The target is a transglutaminase superfamily protein from Actinomycetes, or possibly one domain of it.

Target sequence: MNLFRVAVLVLRCRTRSTEELFGQAAATPVARRTPAQPAATSVRRARAVQRLLCGFHNPLRENAVVALALRATGHPADLVVGCEPVPISGGRRLFSWLEVAGRTEGTTLPAPAFYPELWRFPAS

Starting minibinder sequence: SSRKPIKIAVRLFLKLLENDDIDEESFDDDDDDDDDAQFLYFFNKLYKAAKTPEEKEALKLLSSRFVRALFEGGFSFEEEEEEEQ

In silico complex, binder last:
């Protein structure tokens, strides 16, 4: 994974809203590159770069940027957004993860088993 | 507090990006990308743009943390290391 390309992407995304990033996830194709490393490694490294440069903020936003970074480096990453199945105090929290070649990435939980899918921004 | 040097380095990076001094297409290498060469190019440009000793120190810290992210797997290492014995 080209970490400099990821750093540039992360910094250019830093002023964009979550909605703008979702719009990019809907419109951004996978770059025509062969990934140099497995998707799980690329997710961890892209997340590390984002947290180093921008700090930790919103997981939905973070996973949107990581999905764009994976696509920029040749991974066909879908951004998936789900919600809590049982609302607490009248609200539902959104959760997100990545799916690359049918594998769930970007979460320590088996997120598809716990969070009904609301939205998907496919790689293409 | 602990993020002040990183924020200084990020500001320099953003300044270079806004001035269009970095051509993203020049980083579009083949499958055999040389991450070390691109890493050196990146930090050389930032280091030349830095004008104060504080800025140069901030860039050295950023450079060190990029190497850790590359080889050690990221920020969870730092948080977990502080909690583990």
């Amino acid at each position: 994974m080209n970490l400099f390309r990821v750093a540039v992407l992360v910094l250019r995304c830093r002023t964009r809203s979550t909605e703008e990033l979702f719009g990019q996830a809907a419109a951004t194709p996978v770059a025509r590159r062969t990934p140099a490393q497995p998707a799980a490694t690329s997710v961890r490294r892209a997340r590390a770069v984002q947290r180093l440069l921008c700090g930790f903020h919103n997981p939905l936003r973070e996973n949107a940027v990581v999905a764009l970074a994976l696509r920029a480096t040749g991974h066909p990453a879908d951004l998936v957004v789900g919600c809590e199945p049982v609302p607490i105090s009248g609200g539902r929290r959104l959760f997100s993860w990545l799916e690359v070649a049918g594998r769930t990435e970007g979460t320590t939980l088996p997120a598809p088993a716990f969070y009904p899918e609301l939205w998907r921004f496919p790689a293409s | 507090s602990s993020r002040k040097p990183i924020k200084i380095a990020v500001r320099l990076f953003l300044k270079l990006l806004e001035n269009d001094d970095i051509d993203e297409e020049s980083f579009d290498d083949d499958d055999d990308d040389d991450d070390d060469a691109q890493f050196l190019y990146f930090f050389n440009k930032l280091y030349k743009a830095a004008k104060t000793p504080e800025e140069k120190e901030a860039l050295k810290l950023l450079s060190s943390r990029f190497v850790r992210a590359l080889f050690e797997g990221g920020f969870s290492f730092e948080e977990e290391e502080e909690e583990e014995q």

Every structure and outcome described here reflects how a structure prediction model sees the interface, and none comes from a laboratory measurement.

The first trial makes the edit V10T in helix 1 of the binder and is predicted to be deleterious. Threonine keeps the branched shape of valine but replaces a methyl group with a hydroxyl. Neither design can be placed reliably on the target, so contacts cannot explain the result. The starting design remains the template, meaning the best design so far, on which each new trial is built.

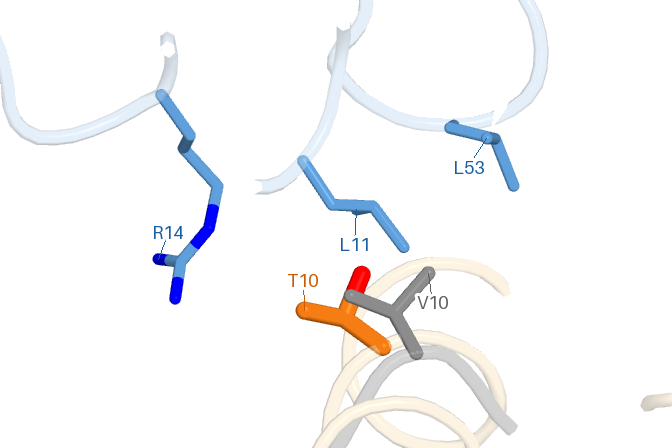
The V10T edit near target Leu11, Arg14 and Leu53, with the old side chain in gray, the new one in orange and target residues in blue. In every panel, a dashed line is a polar contact in that particular model; the text follows the consensus of the predictions, so the two can differ.

F13T, also in helix 1, is likewise predicted to be deleterious. A large aromatic side chain gives way to a small polar one, which may remove useful hydrophobic surface, although the binding geometry is uncertain both before and after. The template keeps Phe13.

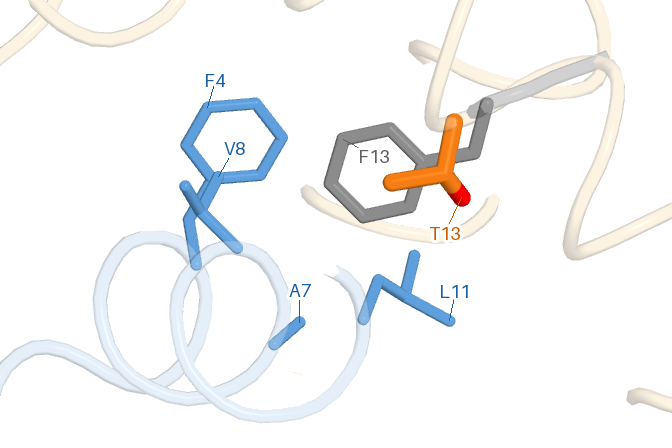
The F13T edit, shown with target Phe4, Ala7, Val8 and Leu11.

The third trial, A69I in helix 3, is predicted to be strongly beneficial. The binder now takes a well-defined position, with Ile69 resting against target Leu3, Arg45, Ala48 and Val49. These residues offer aliphatic surface, including the stem of the arginine side chain, and isoleucine probably fills space among them that alanine's single methyl group cannot reach. This design becomes the template.

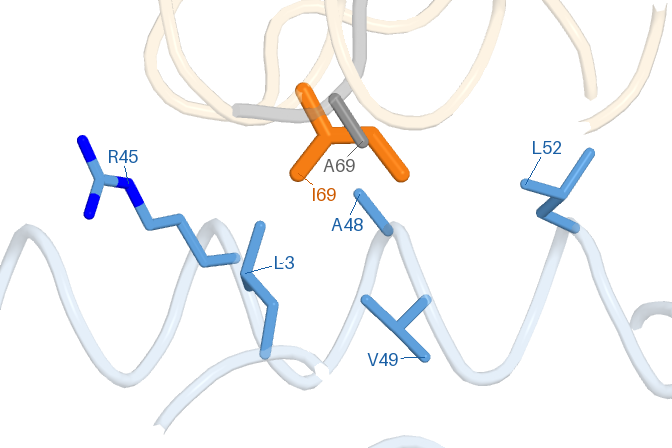
The A69I edit among target Leu3, Arg45, Ala48, Val49 and Leu52.

Together, D34K, F66L and E82I are predicted to be neutral. Binder loop positions 34 and 82 make no lasting contact with the target in either form. In helix 3, Phe66 lies against target Leu3, Ala7, Leu52 and Leu53, whereas Leu66 reaches only Leu52, and the binder shifts on the target. A smaller hydrophobic residue thus seems tolerable in this combination, but none of the edits is kept.

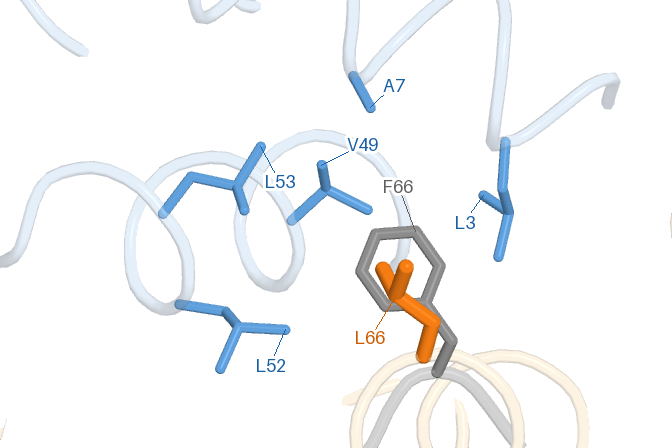
The F66L edit beside target Leu3, Ala7, Val49, Leu52 and Leu53.

For the pair L14T and F27W, the prediction is again neutral. Leu14 in binder helix 1 contacts target Leu11 and Arg14, which the shorter threonine only grazes. Meanwhile, loop residue Trp27 meets target Phe4, Arg5 and Val8, where Phe27 has no stable contact, and binder Asp35 comes against target Asn2. The gain at one site may offset the loss at the other. The template is unchanged.

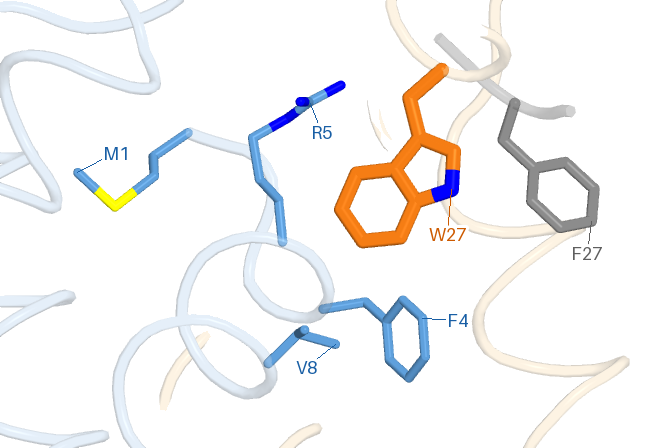
The F27W edit with target Met1, Phe4, Arg5 and Val8.

The sixth trial combines V10Y with L70R and is predicted to be strongly deleterious. Tyr10 keeps valine's contact with target Leu53 and adds Leu11. Arg70, like the leucine it replaces in helix 3, touches target Leu3 and forms a backbone hydrogen bond to target Arg45. Elsewhere, binder Arg3 gains a hydrogen bond to the backbone of target Leu53, while binder Phe66 loses contact with that residue. These changes do not readily explain so large a penalty. Crowding by tyrosine and a charge beside hydrophobic surface are both possible causes, and both edits are discarded.

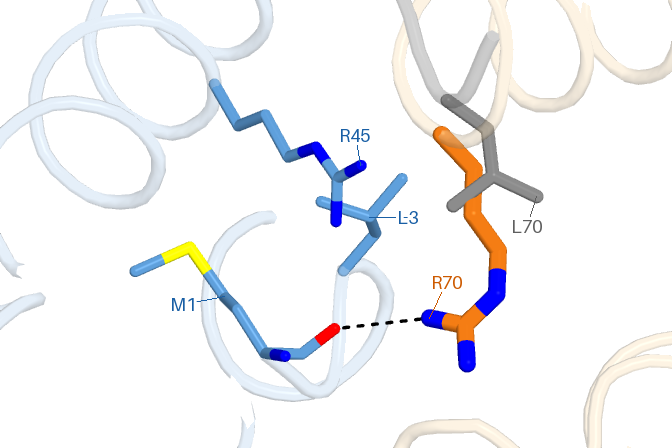
The L70R edit next to target Met1, Leu3 and Arg45.

A strongly deleterious effect is also predicted for R3I, F13V and F66T. In the template, Arg3 donates a hydrogen bond to the backbone of target Leu52, Phe13 covers target Ala7, Val8 and Leu11, and Phe66 bridges target Leu3, Ala7, Leu52 and Leu53. The variant has no reliable placement and is set aside. Removing a hydrogen-bonding side chain and two aromatic rings plausibly strips away too much interface, but the share of each edit is unknown.

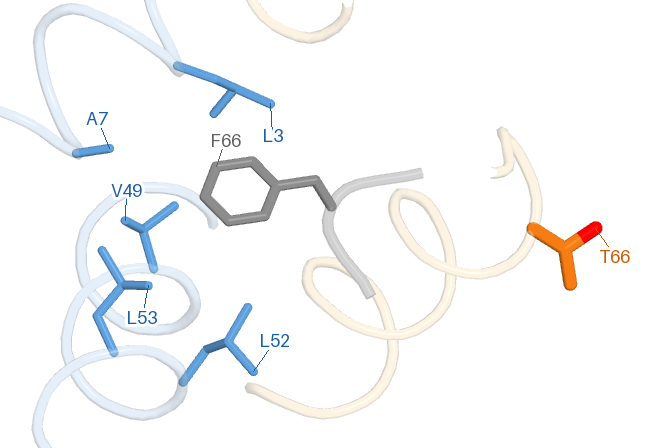
The F66T edit, with the variant superimposed on the earlier design's pose, near target Leu3, Ala7, Val49, Leu52 and Leu53.

The next trial, E24D with G73L, is predicted to be strongly deleterious. Both positions lie in binder loops. Glu24 touches target Val8 and forms a salt bridge with target Arg12, and Gly73 makes a backbone hydrogen bond to target Arg44. After the edits, the binder's position is uncertain. Aspartate keeps the charge but has less reach, and leucine cannot easily adopt some backbone shapes open to glycine, so either could contribute. Neither is retained.

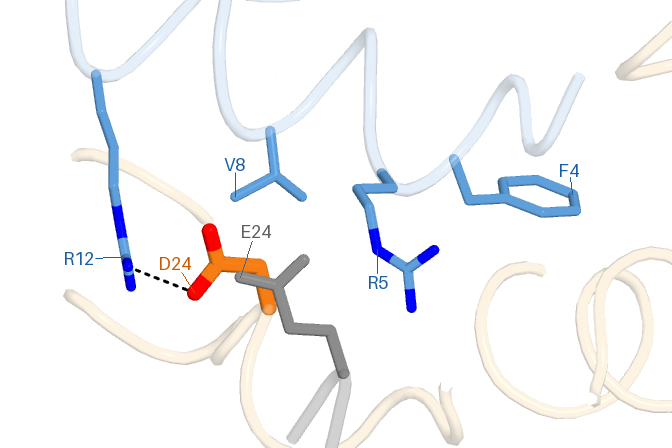
The E24D edit, shown with target Phe4, Arg5, Val8 and Arg12.

When F13Y is paired with I69L, the predicted effect is strongly deleterious. The template sets Phe13 against target Ala7, Val8 and Leu11, and Ile69 against target Leu3, Arg45, Ala48 and Val49, but the variant no longer settles into a dependable arrangement. Tyrosine adds only a hydroxyl, and leucine merely moves a branch, which suggests that at least one site is sensitive to fine details of polarity or shape. The template stands.

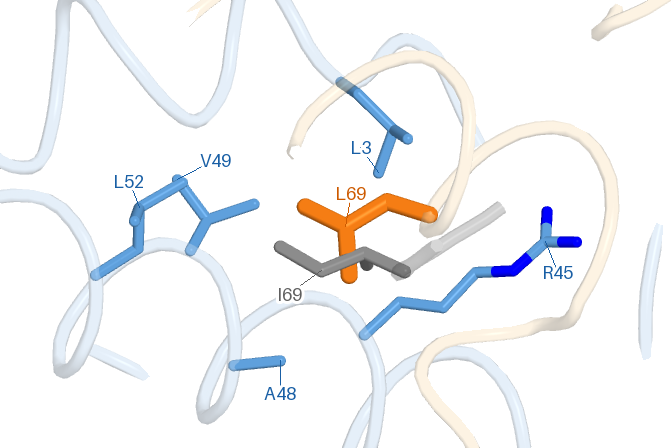
The I69L edit among target Leu3, Arg45, Ala48, Val49 and Leu52.

In the tenth trial, D23T in a loop and L59I in helix 3 are predicted to be beneficial. Neither position engages the target consistently, before or after, and binder Phe66 loses its contact with target Leu53, so the contacts do not account for the gain. An indirect effect on the binder's own conformation is possible. Both edits enter the template.

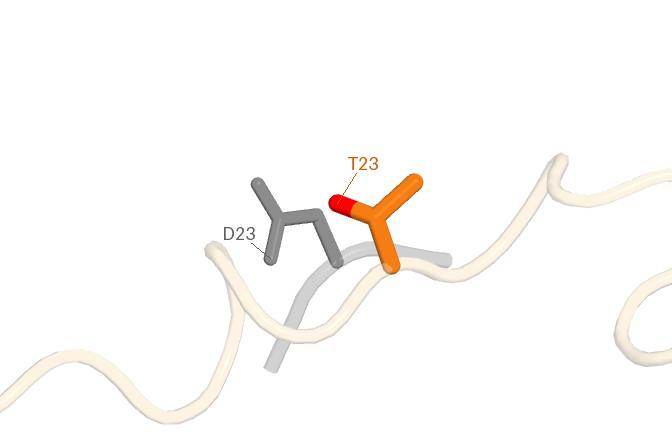
The D23T edit, with no target residue near enough to be drawn.

F75Y, in the loop after helix 3, is predicted to be neutral. Neither ring holds a persistent contact with the target, so the added hydroxyl presumably has little to act on. The template stays as it is.

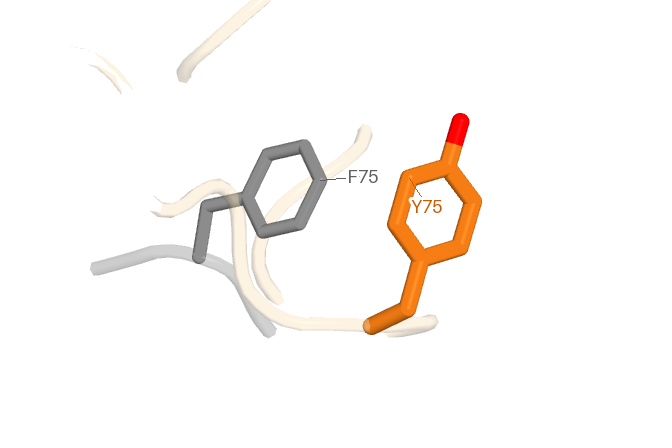
The F75Y edit, with the old binder superimposed on the new pose and no target residue close enough to show.

The twelfth trial makes D35F, Q38V and F39I in helix 2, a set predicted to be strongly deleterious. In the template, Asp35 brushes target Met1, Asn2 and Leu3, Gln38 forms a hydrogen bond with target Asn2, and Phe39 lightly touches target Phe4. The variant cannot be positioned with confidence. It replaces two polar residues near the target's N-terminus and introduces two beta-branched side chains, which branch next to the backbone and tend to weaken helices. Either change might matter, and the set is dropped.

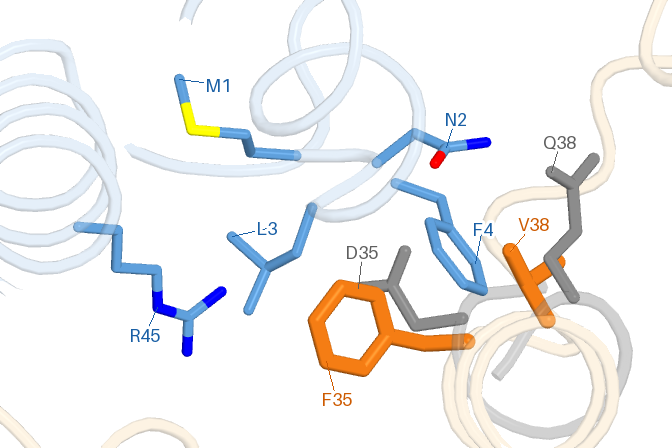
The D35F and Q38V edits, with the variant overlaid on the earlier design's pose, near target Met1, Asn2, Leu3, Phe4 and Arg45.

The prediction for F77P is neutral. This position lies in the binder's C-terminal loop, and neither residue stays in contact with the target here. Proline restricts the backbone, but a loop probably accommodates that more easily than a helix would. Phe77 is retained.

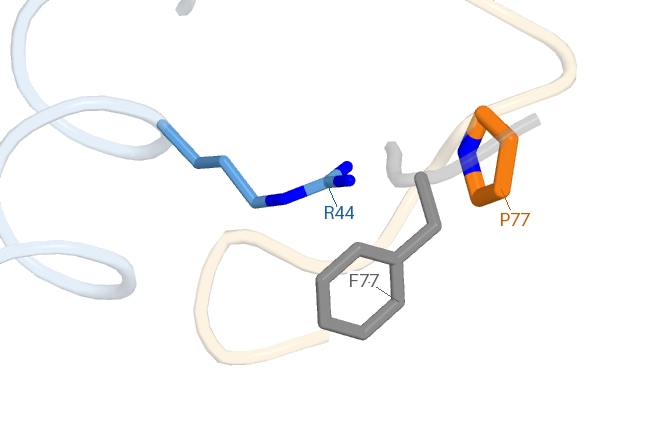
The F77P edit near target Arg44.

Farther along the same tail, E81A is also predicted to be neutral. Neither glutamate nor alanine has a regular partner on the target, so this one charge in a run of glutamates appears dispensable. The edit is not carried forward.

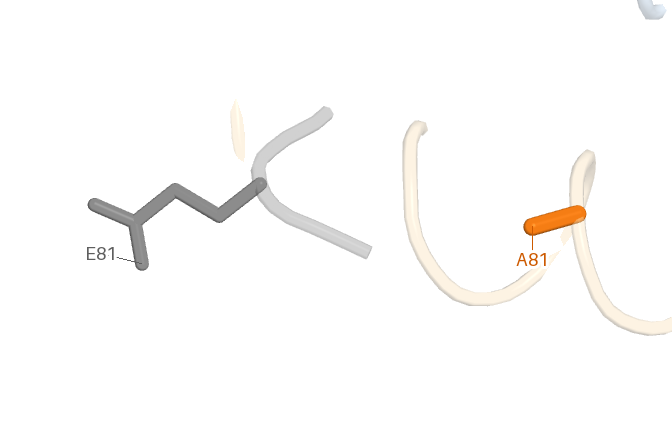
The E81A edit, with the old binder overlaid on the new pose and no target residue within drawing range.

The fifteenth trial, E24L, is predicted to be neutral. The salt bridge from Glu24 to target Arg12 disappears, and Leu24 instead leans on target Arg5 and Val8. Binder Phe27, which touches those two residues in the current template, loses both contacts. The loop appears to exchange one set of interactions for another, implying that the salt bridge is not essential. The template keeps Glu24.

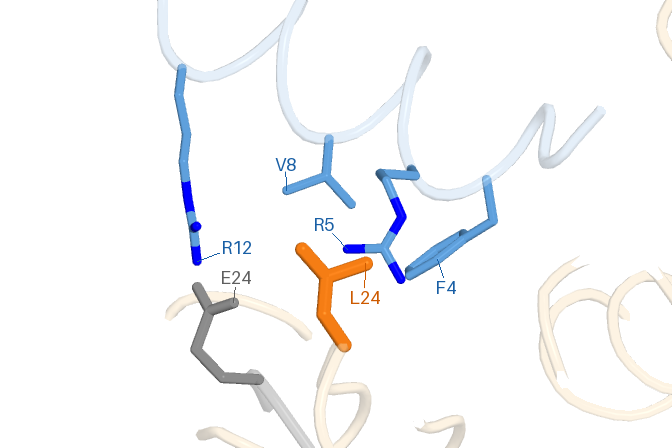
The E24L edit beside target Phe4, Arg5, Val8 and Arg12.

Q38Y in helix 2 gives another neutral prediction. Glutamine's hydrogen bond to target Asn2 is replaced by packing of the tyrosine against target Phe4. An aromatic contact may be worth about as much here as the polar one, and the template is left unchanged.

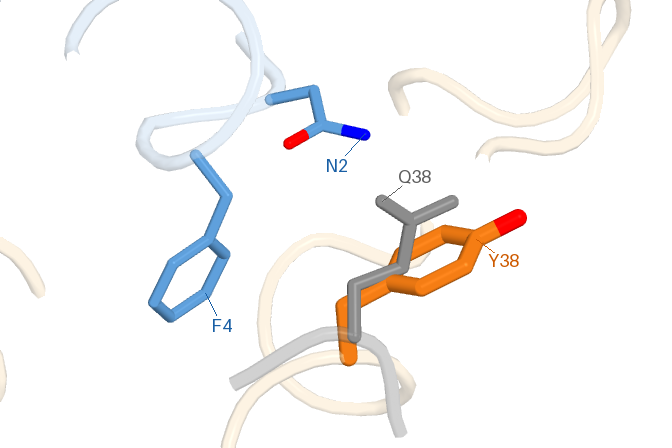
The Q38Y edit with target Asn2 and Phe4.

The combination of E24Q, F66V and E81N is predicted to be strongly deleterious. It removes the charge that pairs with target Arg12 and the ring that rests on target Leu3, Ala7 and Leu52, leaving the binder without a clear position. Because other substitutions at binder positions 24 and 81 are neutral on their own, F66V is the likeliest cause, although it is not isolated. Valine is shorter than the leucine tolerated earlier and, like threonine, is beta-branched. All three edits are rejected.

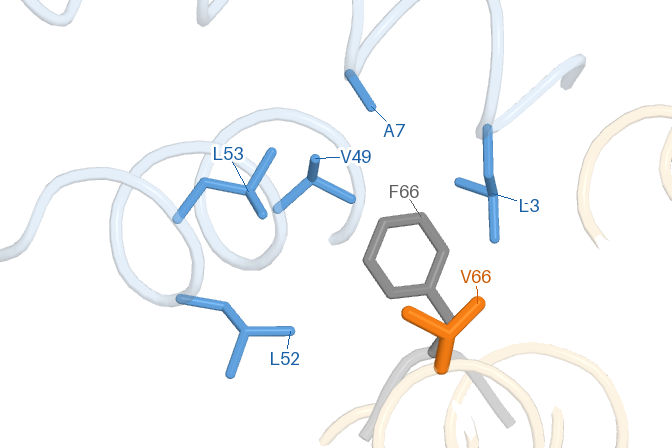
The F66V edit near target Leu3, Ala7, Val49, Leu52 and Leu53.

The eighteenth trial brings together R11E, F39H and F75Y and is predicted to be beneficial. Binder position 11, in helix 1, has no consistent target contact with either charge. Where Phe39 only skims target Phe4, His39 packs against target Leu3 and Phe4 and forms a hydrogen bond to the Leu3 backbone, an interaction that histidine's ring nitrogens make possible. Tyr75 now reaches target Ala48. Elsewhere, binder Phe27 gains contact with target Asn2, binder Leu46 meets target Phe4, and binder Asp35 forms a hydrogen bond to the backbone of target Met1. Binder Leu62 and Phe66 lose contact with target Leu52 and Ala7, respectively.

A closer fit around the target's N-terminus is a plausible explanation. F75Y alone is neutral, but the contributions within this combination cannot be separated. All three edits are kept.

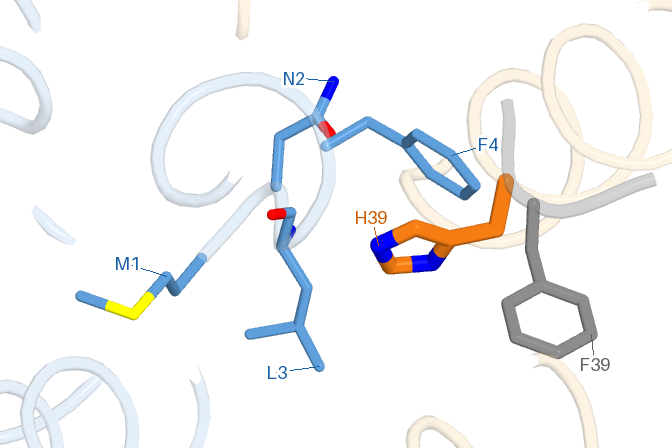
The F39H edit alongside target Met1, Asn2, Leu3 and Phe4.

The best design overall therefore carries R11E, D23T, F39H, L59I, A69I and F75Y. Relative to the start, these edits are together predicted to be strongly beneficial, and the interface is modelled with confidence.

Final sequence: SSRKPIKIAVELFLKLLENDDITEESFDDDDDDDDDAQHLYFFNKLYKAAKTPEEKEAIKLLSSRFVRILFEGGYSFEEEEEEEQ

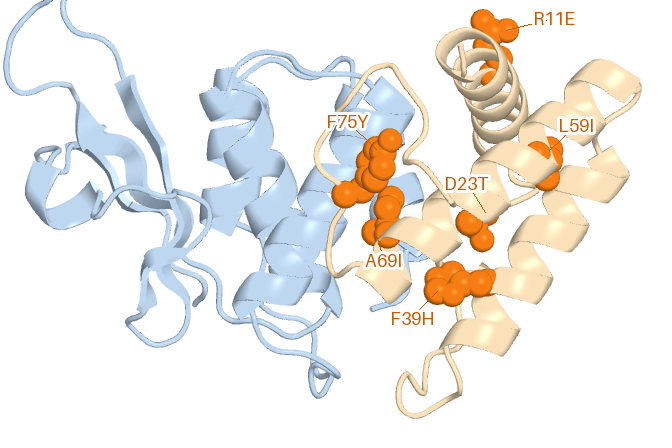
The whole final complex, with the target in pale blue, the binder in pale orange and side chains that differ from the start as orange spheres.

The predictions favor a binder that covers the hydrophobic surface of two helical stretches of the target, one presenting Leu3, Phe4, Ala7, Val8 and Leu11, and the other Ala48, Val49, Leu52 and Leu53. The clearest preference is for isoleucine at binder position 69, the only edit to give a large predicted gain by itself. Nearby, position 66 appears to need a sizeable hydrophobic side chain, either phenylalanine or leucine. In helix 1, Val10 and Phe13 are each favored over threonine. The final model extends this packing with binder Ile6, Leu14, Leu17, Phe27 and Leu70, while binder Phe42, Phe43 and Leu46 gather around target Phe4.

Polar contacts complete the favored interface. Binder Asp35 and His39 form hydrogen bonds with the target's N-terminal backbone, binder Arg3 with the backbone of target Leu52, and binder Leu70 and Gly73 make backbone hydrogen bonds to target Arg45 and Arg44. Acidic loop residues face the target's arginines, with Asp31 pairing with Arg5 and Arg33, and Glu24 with Arg12. Binder positions 24, 38, 75, 77 and 81 each tolerate at least one substitution.

The predictions argue against small polar residues at binder positions 10 and 13. More tentatively, since the evidence comes from combined edits, they disfavor short beta-branched residues at 66, tyrosine at 10 together with arginine at 70, a bulky replacement for Gly73, and making positions 35, 38 and 39 all hydrophobic. Even conservative changes at positions 13 and 69, when made together, are predicted to cost the binder its defined place on the target.